A binder for this site on the DUF551 domain-containing protein from Hyphomicrobiales faces a mixed chemical problem. A β-strand offers backbone groups for hydrogen bonding, which demands precise geometry, while the surface around it combines nonpolar side chains, a proline-rich loop and scattered polar groups. The binder here is a 125-residue nanobody. All structures and outcomes described are computed predictions, and none has been measured.

The target sequence is: MSDLSSLIADQWQPIDSAPRDGTTCLFYSPGNRSAWNRNAAESHISVDLFSERWPRGMLQYPEAPYTHWMPLPSPPRALDQKGSSNG

The starting nanobody is: DVQLVESGGGLVNPGGSLRLSCAASGRTFSIELSGWFRQAPGKEREFVVAILGDVPLPDAVSLEGRFTISRDNAKNTVYLQINSLRPEDTAVYYCASVIQLGPGFRISKDSMDYWGQGTLVTVSS

Numbering runs sequentially along each chain, without an antibody scheme. In the starting model, binder residues G104, F105 and I107 of the CDR3 loop form backbone hydrogen bonds with target strand residues V47 and I45. CDR2 lies against target W12, L26 and P73, CDR1 meets target P75, and framework E44 forms a salt bridge with target R38. Each step makes one or more substitutions in the current lead, the best design so far.

The first step is L52K, at a CDR2 leucine that rests against target L26 and P73. Predicted binding by the variant trails that of the current lead by a wide margin. The nanobody can no longer be placed reliably on the target, plausibly because a charged amine is costly to bury between nonpolar side chains. Leucine stays.

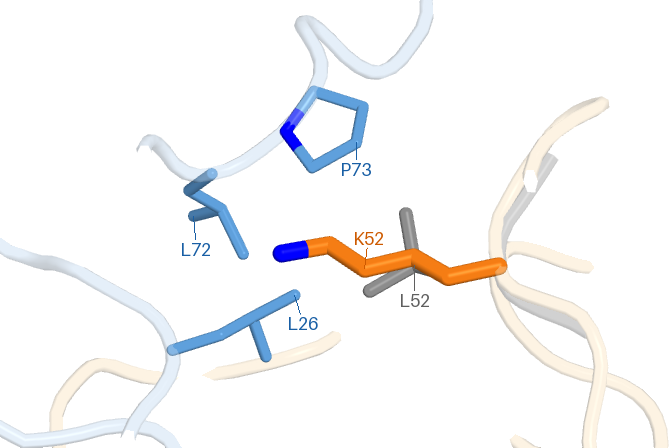
L52K is overlaid on the earlier pose, with the old side chain gray, the new one orange and target L26, L72 and P73 blue. In every panel, a dashed line is a polar contact in that particular model; the text counts only contacts that most of the models share.

L57P alters a CDR2 leucine that grazes target L26 and I45. If it goes ahead, the current lead is expected to remain the better binder, so it is set aside. No dependable pose emerges. Proline restricts the backbone and removes its amide hydrogen, which may disturb the loop even where direct contact is light.

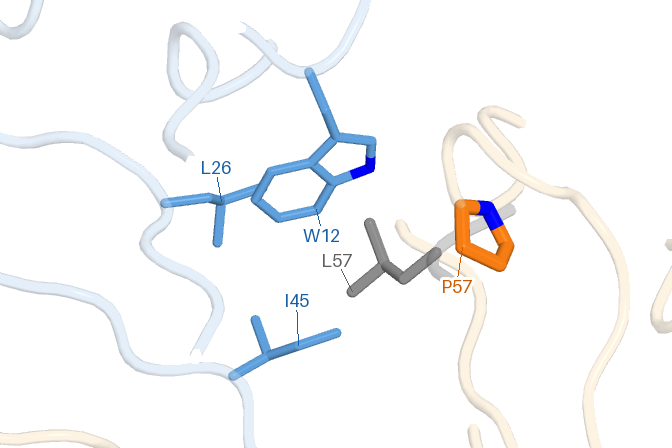
L57P is overlaid on the earlier pose beside target W12, L26 and I45.

I107W changes a CDR3 residue that meets target I45 through both backbone hydrogen bonding and side-chain packing. Introduced into the current lead, it produces a large loss in predicted binding and is dropped. The variant has no well-defined placement. The indole may be too bulky to fit while the two backbones stay paired.

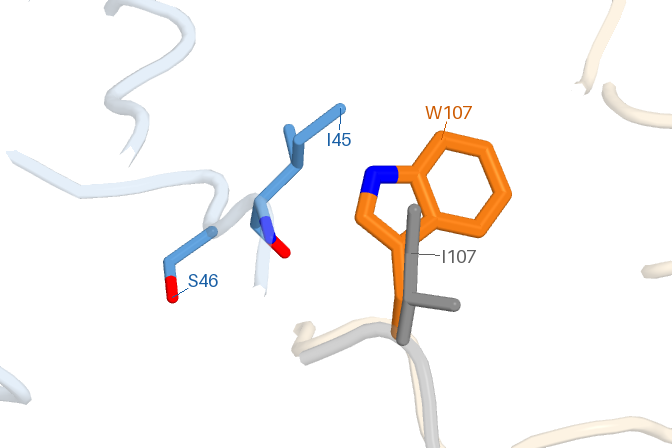
I107W is shown with target I45 and S46.

V55P replaces a CDR2 valine that sits against target P73. The modelled affinity of the variant comes out far behind that of the current lead, and valine is kept. The arrangement of the complex is uncertain. Since the two residues are similar in size, proline's backbone constraint is a likelier cause than bulk.

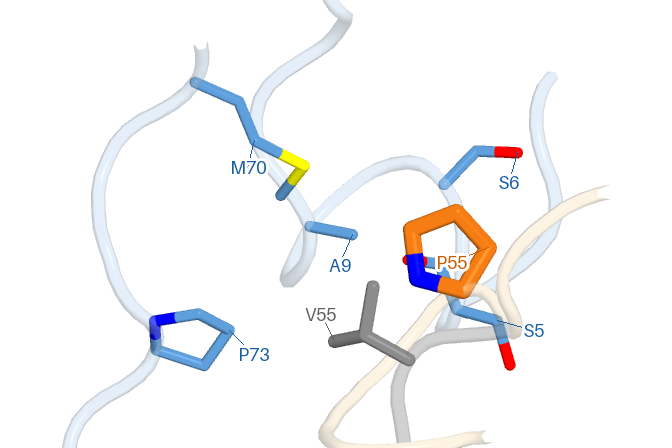
V55P is overlaid on the earlier pose near target residues including M70 and P73.

R106S shortens a CDR3 arginine that lies against target H44 and Y61 and hydrogen bonds to S46 and the backbone of L59. It is a predicted loss for binding and is not adopted. The pose shifts, and of those contacts serine retains only a hydrogen bond to S46. Its hydroxyl can serve a nearby partner but apparently cannot replace the reach and surface of arginine.

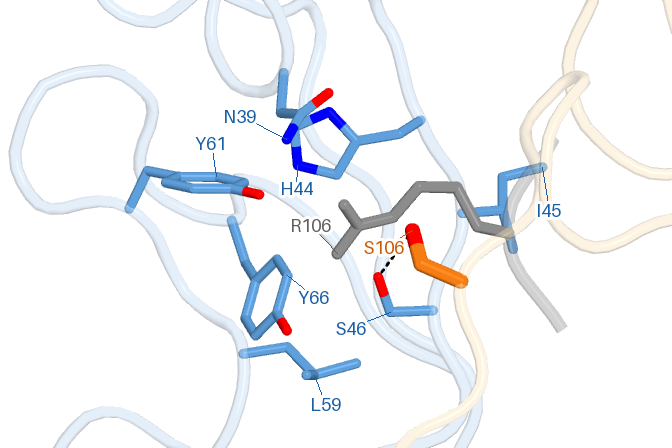
R106S is shown among target residues including H44, S46, L59 and Y61.

G102L adds a side chain to a CDR3 glycine in marginal contact with target V47. The substitution is predicted to make the nanobody a more potent binder, and the variant becomes the current lead. The pose shifts, yet leucine still only brushes V47, so direct contact does not explain the gain. One possibility is that replacing a flexible glycine steadies the loop ahead of its paired segment.

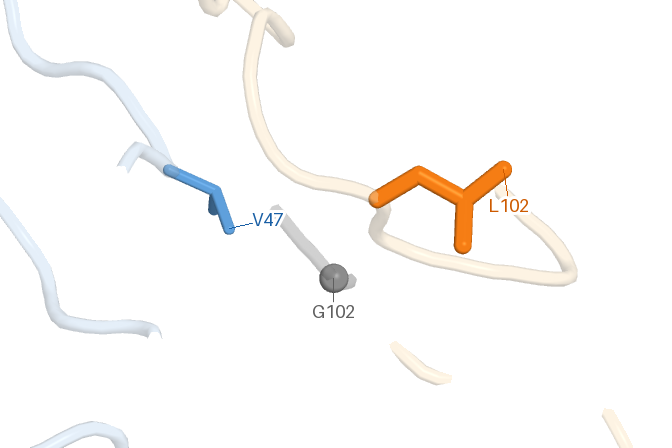
G102L is shown beside target V47.

V55T puts a hydroxyl in place of a methyl on the CDR2 valine that contacts target P73. Computed binding resembles that of the current lead, which is retained. Threonine rests on P73 just as valine does. Taken with V55P, this suggests that the position tolerates some polarity when the β-branched shape and an ordinary backbone are preserved.

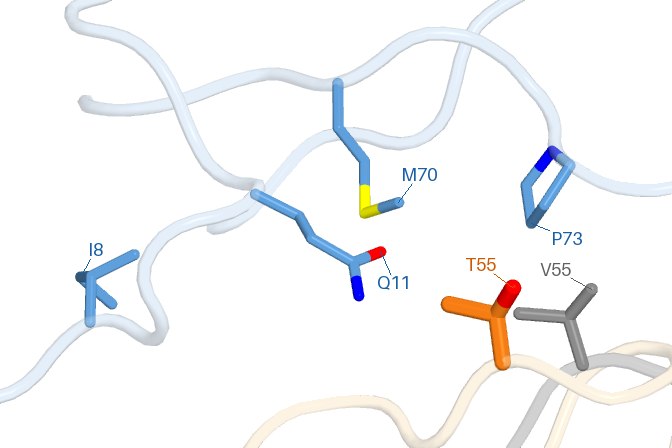
V55T is shown with target I8, Q11, M70 and P73.

I107W is now tried alongside leucine at binder position 102, with the isoleucine still paired to and packed against target I45. If it goes ahead, the current lead is expected to be much the better binder, so isoleucine remains. Again there is no reliable pose. The same result in both backgrounds points to a local problem, probably lack of room.

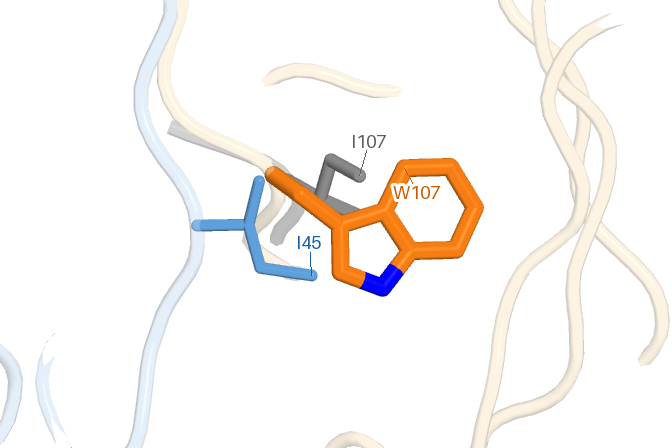
I107W is shown beside target I45.

L52V trims the CDR2 leucine that contacts target L26 and P73. Introduced into the current lead, it produces a gain in predicted binding and is carried forward with G102L. Valine keeps the P73 contact and gives up L26, so added contact is not the explanation. A compact nonpolar group may let the loop settle more comfortably, without the burial cost inferred for lysine.

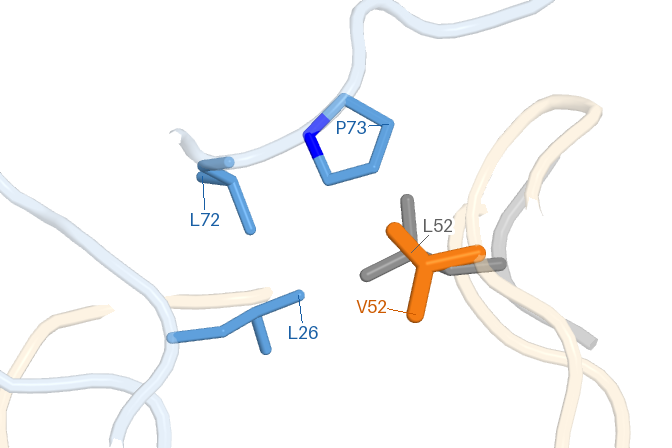
L52V is shown with target L26, L72 and P73.

E32R+P58A changes two loops at once. In the current lead, E32 of CDR1 only skims target P75, while P58 of CDR2 lies against target L7, I8 and W12. The predicted affinity of the variant comes out ahead, and both substitutions join the current lead.

In a shifted pose, R32 hydrogen bonds to the backbone of target P73 and rests on P75. A58 lightly touches target L7, I8 and I45, and binder V55 gains contact with target M70. Arginine can donate a hydrogen bond to a backbone carbonyl, which glutamate cannot, while alanine may allow CDR2 to rearrange. Neither substitution is tested alone, so the credit cannot be assigned.

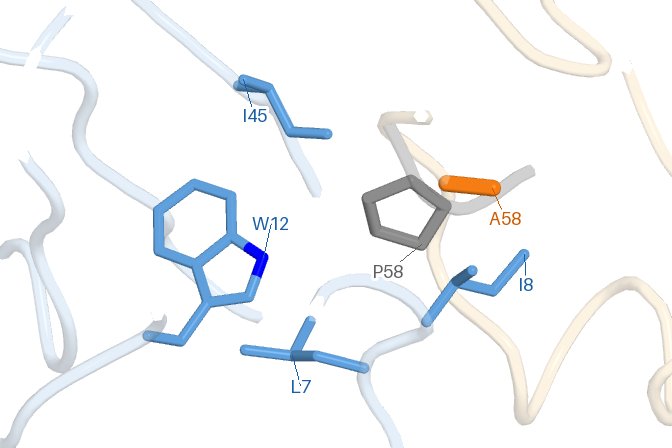
P58A is shown with target L7, I8, W12 and I45.

G104T places a branched side chain on the CDR3 glycine whose backbone pairs with target V47. It is a large predicted loss for binding and is discarded. No trustworthy pose results. Glycine may be needed here because space is tight, or because the pairing calls for backbone angles that other residues adopt poorly.

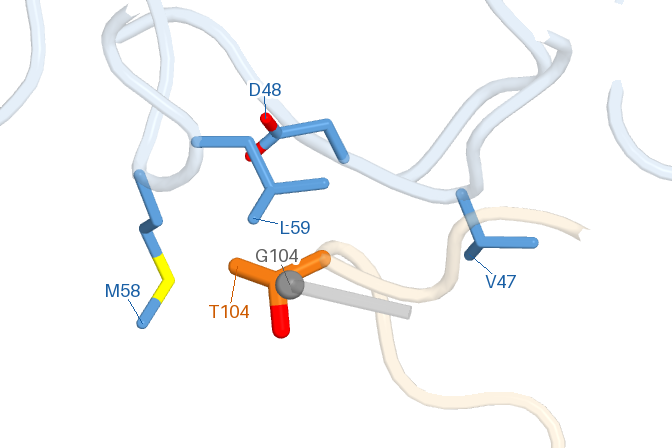
G104T is overlaid on the earlier pose beside target V47, D48, M58 and L59.

R32S+V55P replaces the CDR1 arginine that engages target P73 and P75, together with the CDR2 valine against target M70 and P73. The pair is predicted to make the nanobody far less potent at binding, and the current lead stands. Neither new residue holds a steady contact. As the pose shifts, binder L57 loses its packing with target I45, and binder P103 with target D48. The earlier V55P result suggests that proline could account for the loss, leaving the effect of R32S unresolved.

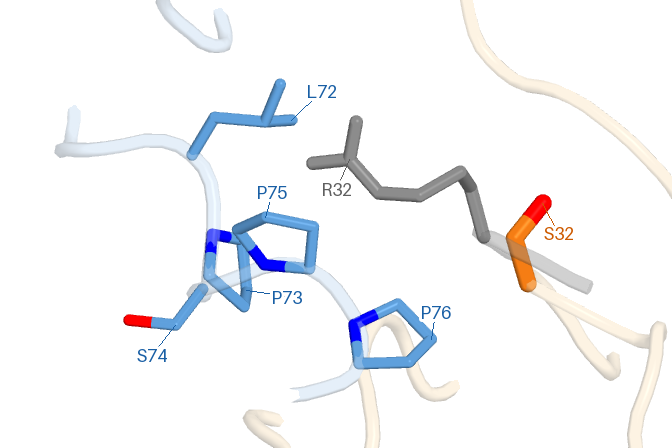
R32S is shown beside the target segment from L72 to P76.

L102F puts an aromatic ring where the CDR3 leucine brushes target V47. Modelled binding resembles that of the current lead, so leucine stays. Phenylalanine makes the same slight contact. This fits the idea that position 102 benefits from having a side chain in place of glycine, with little dependence on which of these nonpolar shapes it takes.

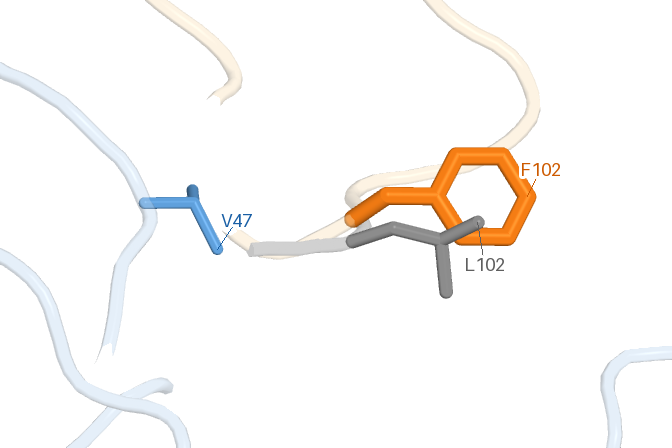
L102F is shown beside target V47.

G104D brings a carboxylate to the CDR3 glycine paired with target V47. If it goes ahead, the current lead is expected to be the better binder by far, and glycine is kept. The variant cannot be positioned with confidence. Threonine and aspartate differ in shape and charge yet fare alike, which suggests that losing glycine is the common cause.

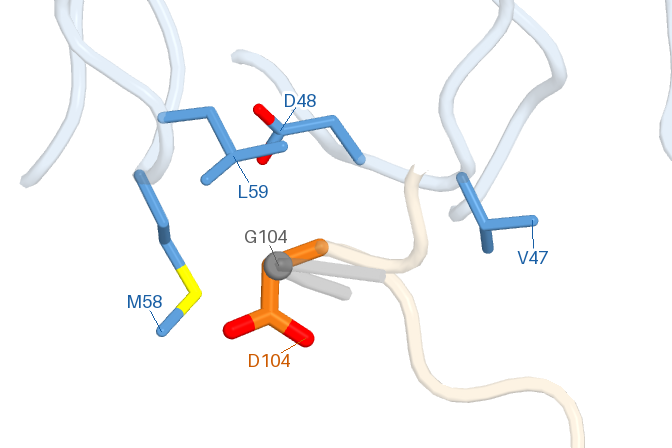
G104D is overlaid on the earlier pose beside target V47, D48, M58 and L59.

G53S+P56D alters two CDR2 residues: a glycine that grazes target P73 and a proline with no persistent target contact. The computed affinity comes out far behind that of the current lead, and neither is kept. S53 skims target P73 and S74, and D56 skims target L7. The pose shifts, with binder R106 exchanging its packing against target N39 for Y61. An altered loop shape or a charge near nonpolar L7 could be responsible, but the substitutions cannot be judged separately.

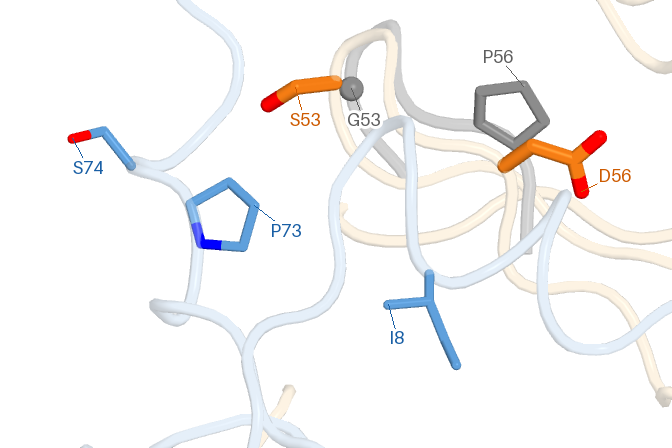
G53S+P56D is shown with target I8, P73 and S74.

L57Y+A58L enlarges neighboring CDR2 residues. L57 by now sits against target L26 and I45, while A58 lightly touches L7, I8 and I45. The pair is a large predicted loss for binding and is rejected. Y57 only grazes target I8 and I45, L58 finds no stable contact, and binder V55 loses target M70. Larger side chains thus yield less packing, perhaps because their combined bulk props the loop away from the surface.

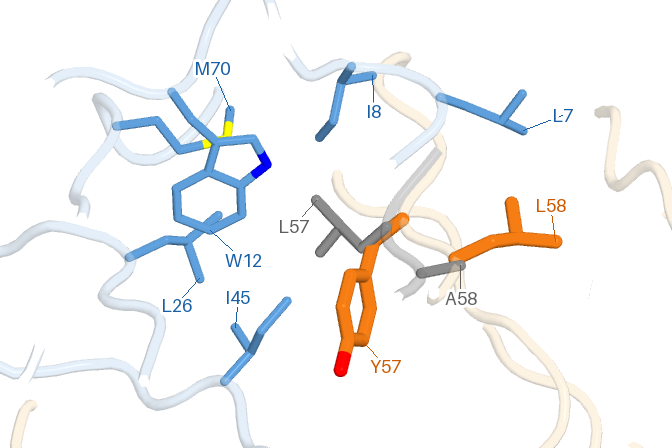
L57Y+A58L is shown with target L7, I8, W12, L26, I45 and M70.

I31L moves the branch point of a CDR1 side chain in faint contact with target P76. It is predicted to be binding-neutral, and isoleucine is retained. Leucine has no lasting target contact, which suggests that the original touch contributes little.

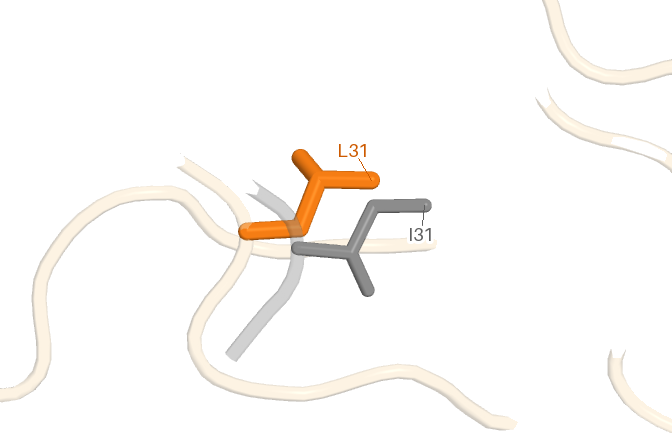
I31L is shown with no target residue close enough to be drawn.

The best design overall is E32R+L52V+P58A+G102L. It is predicted to bind far better than the starting nanobody, and its interface is modelled with confidence.

Its sequence is: DVQLVESGGGLVNPGGSLRLSCAASGRTFSIRLSGWFRQAPGKEREFVVAIVGDVPLADAVSLEGRFTISRDNAKNTVYLQINSLRPEDTAVYYCASVIQLLPGFRISKDSMDYWGQGTLVTVSS

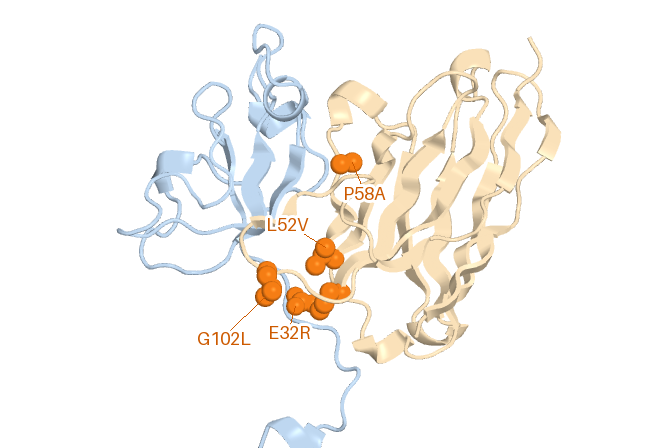
The whole final complex is shown with the target pale blue, the binder pale orange and the side chains that differ from the start as orange spheres.

For this target, the predictions favor a CDR3 that pairs its backbone with target I45 and V47 through binder G104, F105 and I107. Glycine is preferred at 104 and isoleucine at 107. Position 106 does better with a long arginine, which in the final model engages target N39 and H44, and position 102 with leucine or phenylalanine. Binder L101 and P103 add packing against target V47 and against T24, D48 and L49, respectively.

In CDR2, the predictions favor modest, mostly nonpolar side chains: valine at 52 against target P73, valine or threonine at 55, and leucine at 57 against target L26 and I45. Alanine at 58 is favored together with CDR1 arginine at 32, which reaches the proline-rich loop. The final model also has binder E44 paired with target R38, D59 hydrogen bonded to target Y28 and S43, and A60 against target L7 and I8, although no step tests these positions.

The predictions argue against threonine or aspartate at binder position 104, tryptophan at 107, serine at 106, lysine at 52 and proline at 55 or 57, as well as the pairs G53S+P56D and L57Y+A58L. Overall, they favor preserving the backbone pairing and fitting compact side chains to the nonpolar surface beside it.